Scientist: What surface does the binder cover on this target, a YaaL family protein from Bacillota? The binder is a nanobody, and these are the two chains.

Target: MVYSQFSLAEDQVVEESPAEDLGTLIEQARQEWLNAKAYFDSVDDPDLVDYAVYSVEAAERKYMYLLKKAKDGLKPAGG

Starting nanobody: QVQLVESGGGVVQPGRSLRLSCAASGSTSDIIYMGWYRQAPGKQRELVASIYIITGNTNYADSVKGRFTISRDNSKNTMYLQMNSLKPEDTAVYYCYADGFSDYGGRPPFLAHYWGQGTQVTVSS

Folding the sequences together gives this model.
């Protein structure tokens, strides 16, 4: 087995489980962005400023990525 | 920079309708999410309706589904909330909200959120 290099234990090997719909993930990402922005706005320890900036940027990128993914999913199915 | 100005609030009898407007100005091409929140006396501010600009997807609070409709006029940078079948429980200050890109000279944070100053809606007999 080694480190679960390739477990054939159960599910389809490469398919990700559809754990949550995209709309739920977008709402979660927006809340994460709001939380990171609130922290950034309130940080008063200069040693934490870089952390606050990176945290906001990461949340922004996730939020934007999911919105773009959802827009691509709105394209009509082939016919 | 985005500035949001609400209008259309007022005093109406139960069962009547109002239409709120939110005019956005400034860097409005960078808005990605808009919504209406409300705050009744003694209560926390709550989401009423929202729209994701990129996808057009809308969300509504359960208490307003089927009665309220959010819409947007892209050519006028204006968001609307059509409020039908109003109830006394809808009495609140209604706030326009937006998420949008902010130009901090090309550095994070790139997104900001903006609030209007609110418009009063009172539903009473």
């Amino acid at each position: 087995m080694v480190y679960s290099q390739f477990s054939l234990a159960e599910d389809q090997v490469v398919e990700e489980s559809p754990a949550e719909d995209l709309g739920t993930l977008i709402e979660q990402a927006r809340q994460e962005w709001l939380n990171a922005k609130a922290y950034f706005d309130s940080v008063d320890d200069p040693d934490l400023v870089d952390y606050a900036v990176y945290s906001v940027e990461a949340a922004e990128r996730k939020y934007m990525y999911l919105l773009k993914k959802a827009k691509d999913g709105l394209k009509p199915a082939g016919g | 920079q985005v500035q949001l100005v609400e209008s259309g609030g007022g005093v109406v009898q139960p069962g009547r309708s109002l239409r709120l407007s939110c005019a956005a100005s400034g860097s409005t091409s960078d808005i990605i999410y808009m919504g209406w929140y409300r705050q009744a006396p003694g209560k926390q501010r709550e989401l009423v309706a929202s729209i994701y600009i990129i996808t057009g997807n809308t969300n509504y609070a359960d208490s307003v589904k089927g009665r309220f409709t959010i819409s947007r006029d892209n050519s006028k940078n204006t968001m609307y909330l059509q409020m039908n079948s109003l109830k006394p429980e809808d009495t609140a200050v209604y706030y326009c909200y937006a998420d949008g890109f902010s130009d901090y000279g090309g550095r994070p944070p790139f997104l900001a959120h903006y609030w209007g100053q609110g418009t009063q809606v009172t539903v009473s007999s």

Colleague: It covers a helical face where the target's Trp33, Tyr63, Met64 and Leu67 lie among charged residues, including Glu27, Arg30, Lys37, Glu60 and Lys71. All three binding loops, CDR1 to CDR3, reach it. Numbering runs sequentially along each chain, without an antibody scheme. Every structure and outcome here is a computed prediction, not a laboratory measurement. Each round mutates the incumbent, the best nanobody so far.

Scientist: Does Leu111Asp, in CDR3, bring about stronger binding than the starting design has?

Colleague: No, predicted binding weakens. Leu111 rests against the target's Trp33, Glu60 and Tyr63, with a backbone hydrogen bond to Glu60. The aspartate variant has no reliable pose, but a negative charge probably sits poorly between aromatic rings and a glutamate.

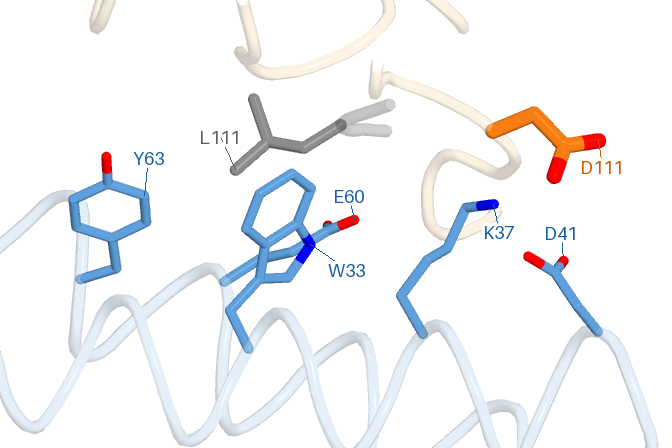
Leu111Asp laid onto the earlier pose, with the old side chain gray, the new one orange, and target residues including Trp33, Glu60 and Tyr63 blue. Here and below, any dashes link polar atoms that lie close in one sampled model; the text follows the consensus of the predictions, so the two can differ.

Scientist: Does Leu111Ile outperform the incumbent?

Colleague: No, they are predicted to perform alike, so leucine stays. Isoleucine keeps the backbone bond and the packing against target Trp33 and Tyr63, and adds Met64. Elsewhere, gains at target Leu67 and Arg61 accompany losses at Tyr63, apparently an even trade.

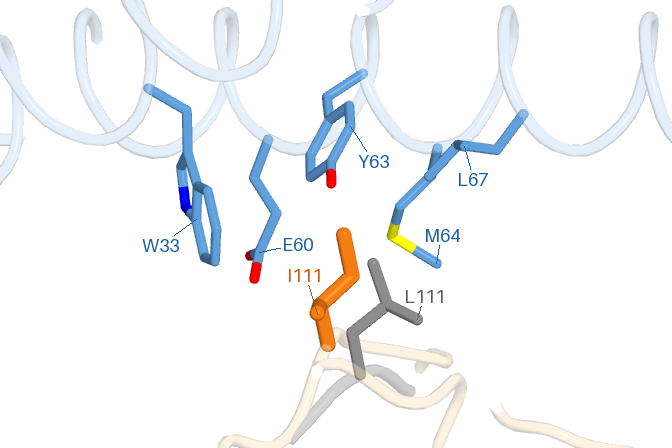
Leu111Ile near target Trp33, Tyr63 and Met64, with the old binder laid onto the new pose.

Scientist: What is the consequence of Thr55Lys/Phe101Tyr for binding?

Colleague: Reduced binding is predicted. In the incumbent, Thr55 in CDR2 touches target Ala70, and Phe101 in CDR3 touches target Met64. The variant cannot be placed with confidence. Both mutations add polarity beside nonpolar partners, but neither can be blamed individually.

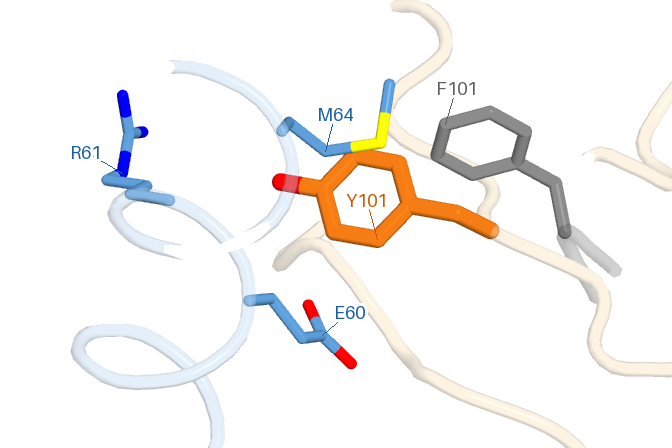
Phe101Tyr laid onto the earlier pose, near target Glu60, Arg61 and Met64.

Scientist: Is Tyr97Lys bad news for binding?

Colleague: Yes, very bad news in the prediction. Tyr97, at the base of CDR3, hydrogen-bonds to target Arg30, and no trustworthy pose emerges with lysine. Replacing a hydrogen-bond partner with a positive charge plausibly repels that arginine.

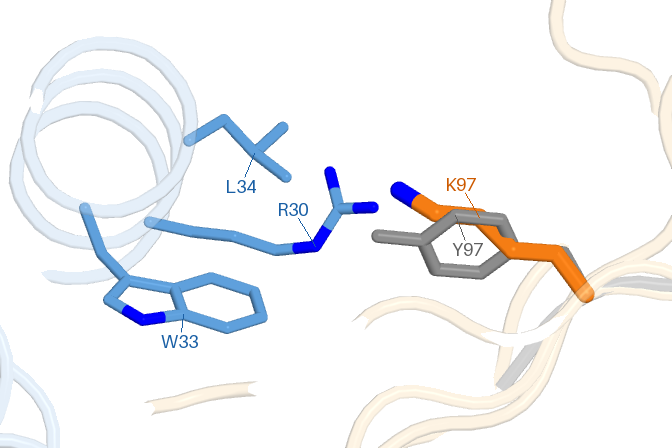
Tyr97Lys laid onto the earlier pose, near target Arg30, Trp33 and Leu34.

Scientist: Is Ile32Tyr/Leu111Ile a favourable change?

Colleague: It is predicted to be neutral. In CDR1, the new Tyr32 keeps contact with target Leu67 but gives up Tyr63. Binder Ile111 adds target Met64 while losing the backbone bond to Glu60. Other gains, including a hydrogen bond from binder Tyr33 to target Arg30, may offset the losses.

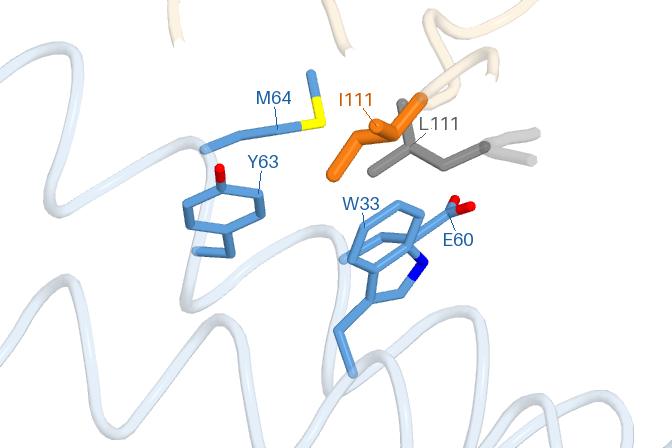
Leu111Ile among target Trp33, Glu60, Tyr63 and Met64.

Scientist: Does Tyr52Ile reduce the binder's hold?

Colleague: No, the modelled hold is about the same, and the starting design remains the incumbent. Tyr52 in CDR2 spans target Ile26, Glu27, Arg30, Tyr63 and Leu67, hydrogen-bonding to Glu27. Isoleucine reaches only Gly23 and Ile26. However, the pose shifts, and binder Tyr33 and Ser50 pick up target Glu27, which may compensate.

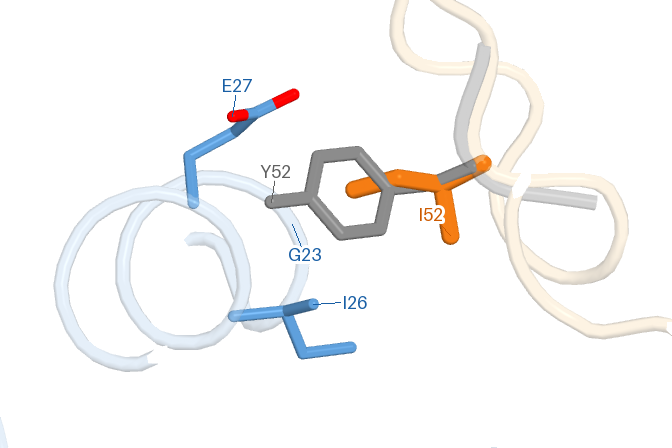
Tyr52Ile near target Gly23, Ile26 and Glu27, with the old binder laid onto the new pose.

Scientist: Does Phe101Ile/His113Glu bring stronger binding?

Colleague: Yes, stronger binding is predicted, and this becomes the incumbent. Ile101 touches target Met64 as phenylalanine does. At CDR3 position 113, histidine leans on target Trp33 and Lys37, whereas glutamate keeps Trp33 and forms a salt bridge with Lys37. That charge pairing is an attractive explanation, but the mutations arrive together, and contacts also appear elsewhere with target Arg30, Arg61 and Met64.

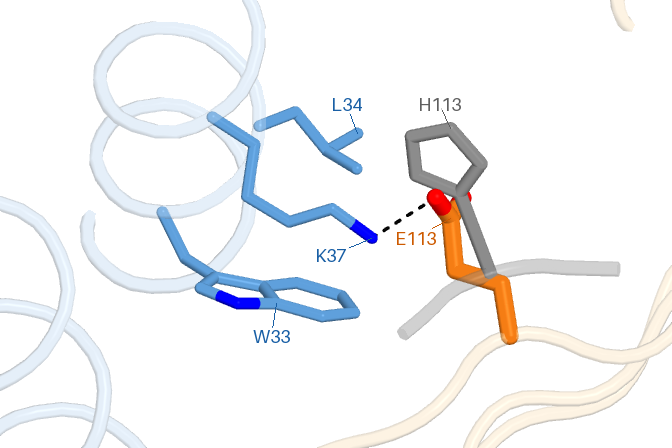
His113Glu beside target Trp33, Leu34 and Lys37.

Scientist: Does Ile101Asn/Leu111Met outperform that new incumbent?

Colleague: No, their computed binding is alike, so neither mutation is kept. Asn101 only grazes target Met64, while Met111 reproduces leucine's contacts, backbone bond included. Binder Pro108 and Phe110 gain contacts with target Glu57 and Glu60 respectively, as hydrogen bonds to target Arg30 and Arg61 drop away elsewhere. Methionine seems a workable hydrophobic substitute.

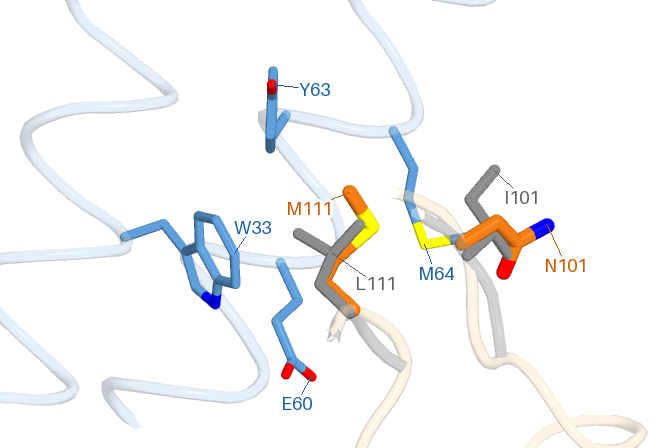
Leu111Met and Ile101Asn with target Trp33, Glu60, Tyr63 and Met64.

Scientist: How would you summarise the effect of Phe110His?

Colleague: Essentially unaltered binding, as modelled. This CDR3 phenylalanine only brushes target Glu60, Arg61 and Met64, and histidine has similarly faint contact with Glu60 and Met64. There is probably little packing to lose.

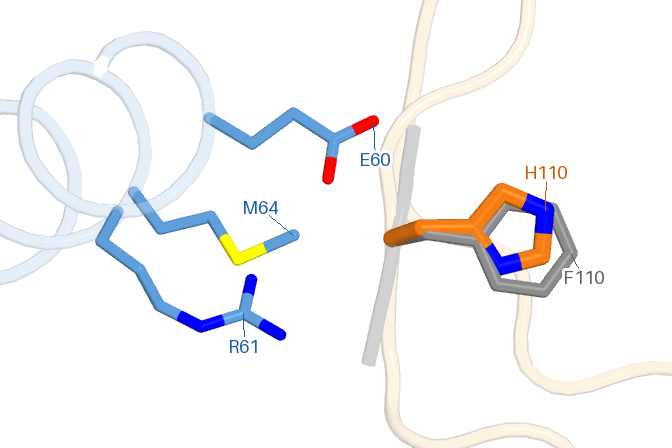
Phe110His near target Glu60, Arg61 and Met64.

Scientist: Is Thr55Arg bad news?

Colleague: Yes, binding is expected to suffer. In the incumbent, Thr55 skims target Ile26, Ala70 and Leu74, while arginine skims Leu22 and Gly23 instead. Binder Tyr52 loses its packing against target Arg30, though binder Ile54 gains Leu74. A long, positive side chain may disturb the loop, but these light contacts don't settle the cause.

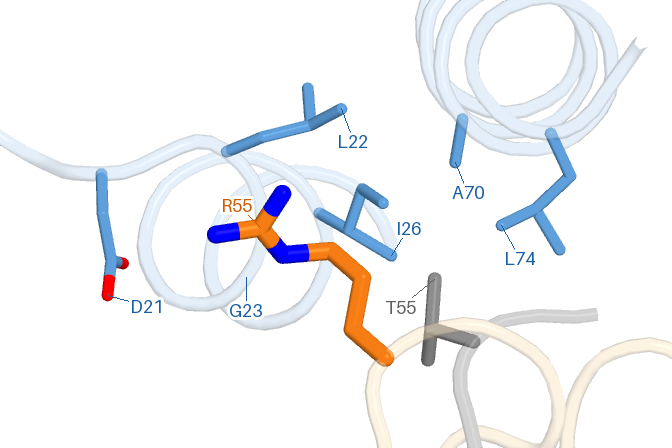
Thr55Arg with target Leu22, Gly23, Ile26, Ala70 and Leu74.

Scientist: Would Asp99Ser/Pro109Leu be favourable?

Colleague: No, it is predicted to be strongly unfavourable. In CDR3, Asp99 forms a salt bridge with target Arg30, lies against Trp33 and hydrogen-bonds to Tyr63. Binder Pro109 touches target Met64 and makes a backbone bond to Arg61. The variant has no dependable pose. Losing the charge could explain that, but so could losing proline's restraint on the loop.

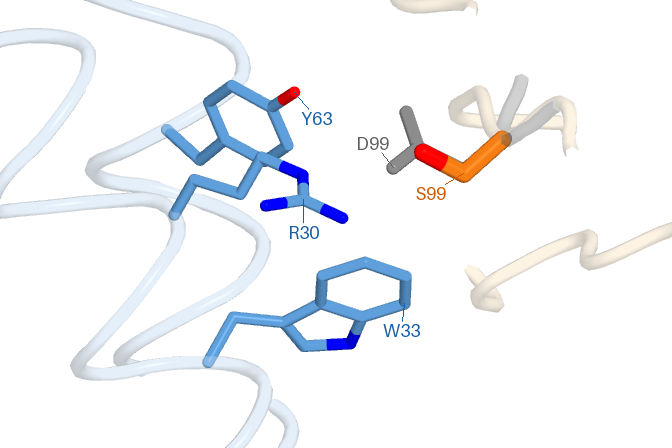
Asp99Ser laid onto the earlier pose, near target Arg30, Trp33 and Tyr63.

Scientist: Does Ile54Arg loosen the hold on the target?

Colleague: Yes, the predicted hold is greatly reduced. Ile54 in CDR2 nestles against target Leu67, Ala70 and Lys71, and with arginine the placement becomes uncertain. A positive group probably suits neither the nonpolar patch nor the neighbouring lysine.

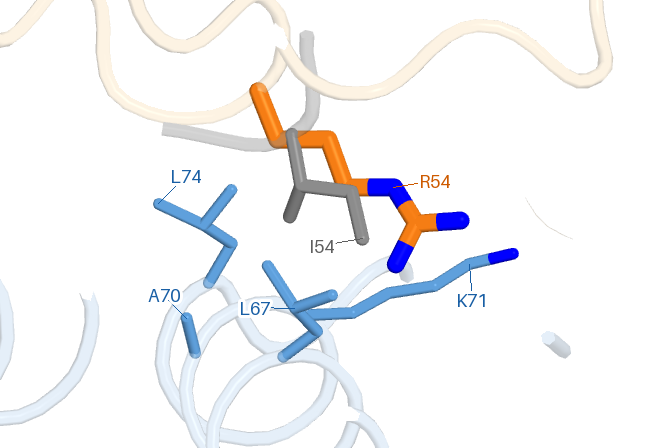
Ile54Arg with target Leu67, Ala70, Lys71 and Leu74.

Scientist: Does Tyr33Gln give stronger binding than the incumbent?

Colleague: No, computed binding weakens sharply. The binder's Tyr33, in CDR1, both lies against target Arg30 and hydrogen-bonds to it. Glutamine yields no convincing pose. Since it can also form hydrogen bonds, the missing ingredient may be the ring's reach and broad surface.

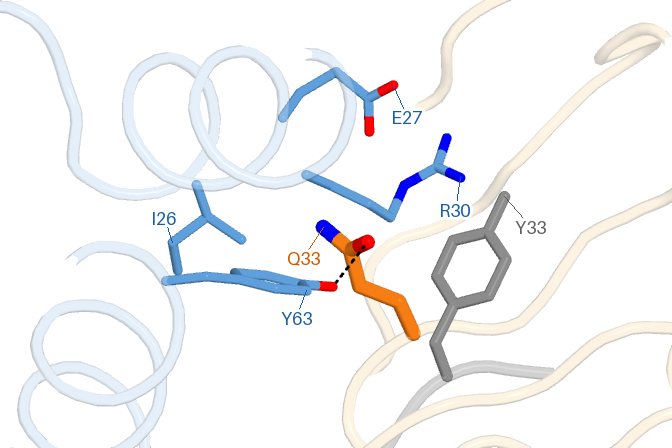
Tyr33Gln near target Ile26, Glu27, Arg30 and Tyr63.

Scientist: Does Ile54Val/Pro108Arg outperform the incumbent?

Colleague: No, they perform alike in the prediction. Val54 keeps target Ala70 and Lys71 and trades Leu67 for Leu74. In CDR3, Pro108 scarcely reaches target Arg61, while arginine forms a salt bridge with target Glu57 but also approaches the like charge of Arg61. Attraction and repulsion may cancel. The incumbent still carries only Phe101Ile/His113Glu.

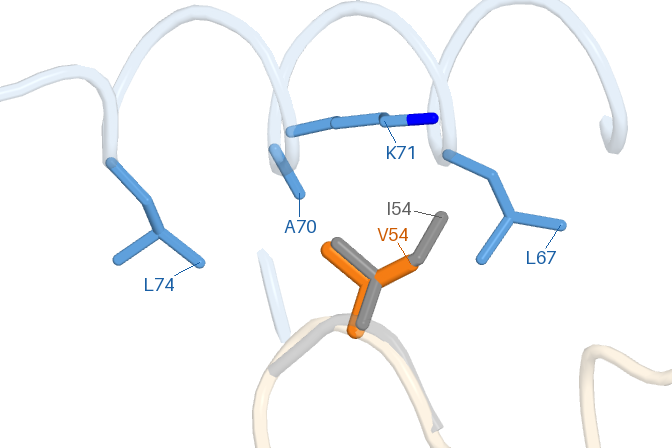
Ile54Val with target Leu67, Ala70, Lys71 and Leu74.

Scientist: What is the binding consequence of Asp99Glu?

Colleague: Greatly enhanced binding is predicted, and the mutation joins the incumbent. Glutamate has the same target partners as aspartate: a salt bridge with Arg30, packing against Trp33 and a hydrogen bond to Tyr63. Binder Tyr37 even loses a hydrogen bond to Arg30, so the contacts alone don't explain the gain. The extra methylene may let the acid meet its partners with better geometry.

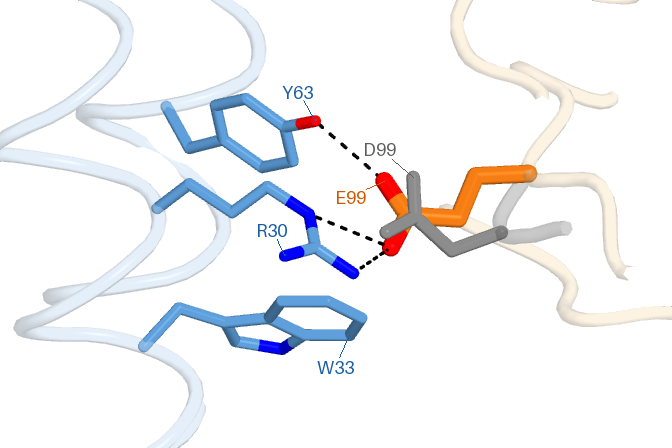
Asp99Glu among target Arg30, Trp33 and Tyr63.

Scientist: Is Tyr52Ile bad news on this incumbent?

Colleague: Yes, predicted binding is far worse. Tyr52 contacts target Ile26, Arg30 and Tyr63 and hydrogen-bonds to Glu27, and isoleucine retains only Ile26. Binder Ile54 gains target Leu74, but nothing new engages Glu27. The same mutation is neutral in the starting design, where the pose shifts, so its cost seems to depend on the rest of the binder.

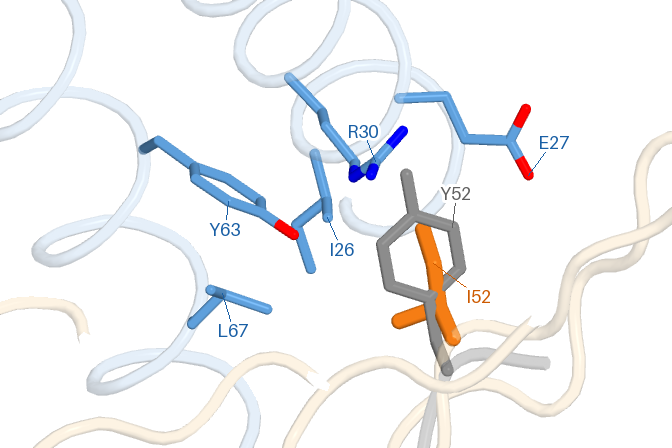
Tyr52Ile with target Ile26, Glu27, Arg30 and Tyr63.

Scientist: Is Ile54Lys/Leu111Phe a favourable change?

Colleague: No, it is modelled as highly unfavourable. Lys54 gives up target Leu67 and Ala70 and lies against Lys71, bringing two positive charges together. Phe111 keeps leucine's packing partners but loses the backbone bond to target Glu60. Repulsion would agree with the Ile54Arg round, although either mutation could contribute.

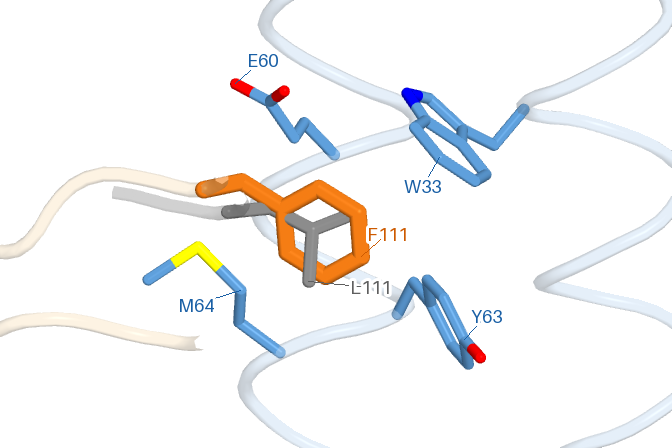
Leu111Phe among target Trp33, Glu60, Tyr63 and Met64.

Scientist: Does Ile32Gly reduce the hold?

Colleague: No, the expected hold is about the same, and isoleucine stays. Glycine gives up most of the contact with target Leu67, but binder Ser29 gains a backbone hydrogen bond to target Lys71, and binder Asp30 gains a salt bridge with it. A more flexible CDR1 may recover through its neighbours what it loses in packing.

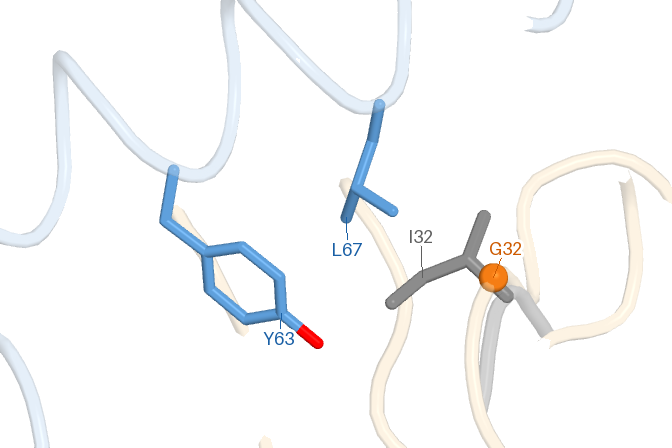
Ile32Gly near target Tyr63 and Leu67.

Scientist: Does Tyr33Val bring about stronger binding?

Colleague: No, predicted binding falls steeply. Valine loses both the packing and the hydrogen bond with target Arg30 and makes only glancing contact with Tyr63. Taken with the glutamine result, this suggests that neither a polar group nor a small hydrophobe replaces tyrosine here.

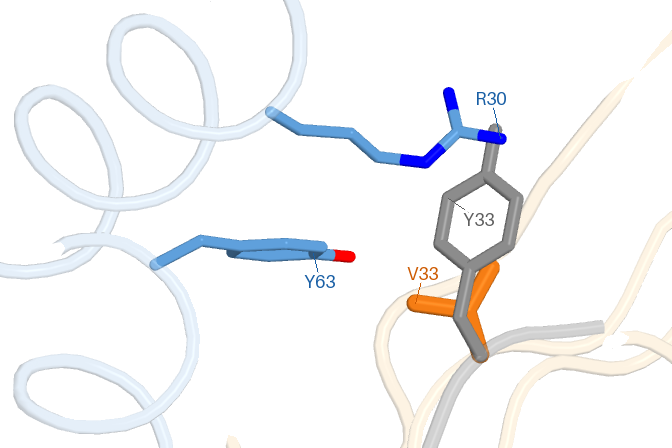
Tyr33Val near target Arg30 and Tyr63.

Scientist: Which design is best overall?

Colleague: The one carrying Asp99Glu/Phe101Ile/His113Glu. It is predicted to bind far better than the start, with moderate confidence in the modelled interface.

Its sequence: QVQLVESGGGVVQPGRSLRLSCAASGSTSDIIYMGWYRQAPGKQRELVASIYIITGNTNYADSVKGRFTISRDNSKNTMYLQMNSLKPEDTAVYYCYAEGISDYGGRPPFLAEYWGQGTQVTVSS

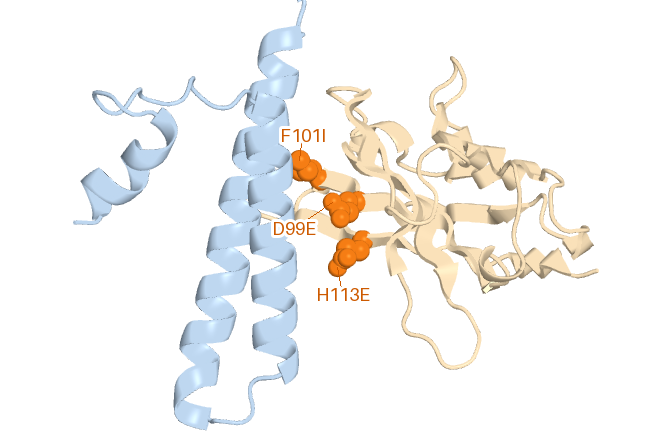
The whole final complex, with the target pale blue, the binder pale orange and the Asp99Glu/Phe101Ile/His113Glu side chains as orange spheres.

Scientist: So what does this target want from a binder?

Colleague: The predictions favor an acid at binder position 99, glutamate above aspartate, meeting target Arg30, Trp33 and Tyr63. Around that arginine they favor keeping the binder's tyrosines at 33 and 97, and at 52 in the improved design. Binder position 54 suits a branched hydrophobe, and 111 suits leucine, with isoleucine or methionine apparently tolerated. Binder Glu113, facing target Lys37, and Ile101, on target Met64, are favored as a pair. Binder positions 32 and 110 look more permissive.

The predictions argue against positive charges at binder positions 54, 55 and 97, an acid at 111, and smaller replacements for Tyr33. They also favor rechecking a neutral mutation once other positions change, since it can become costly.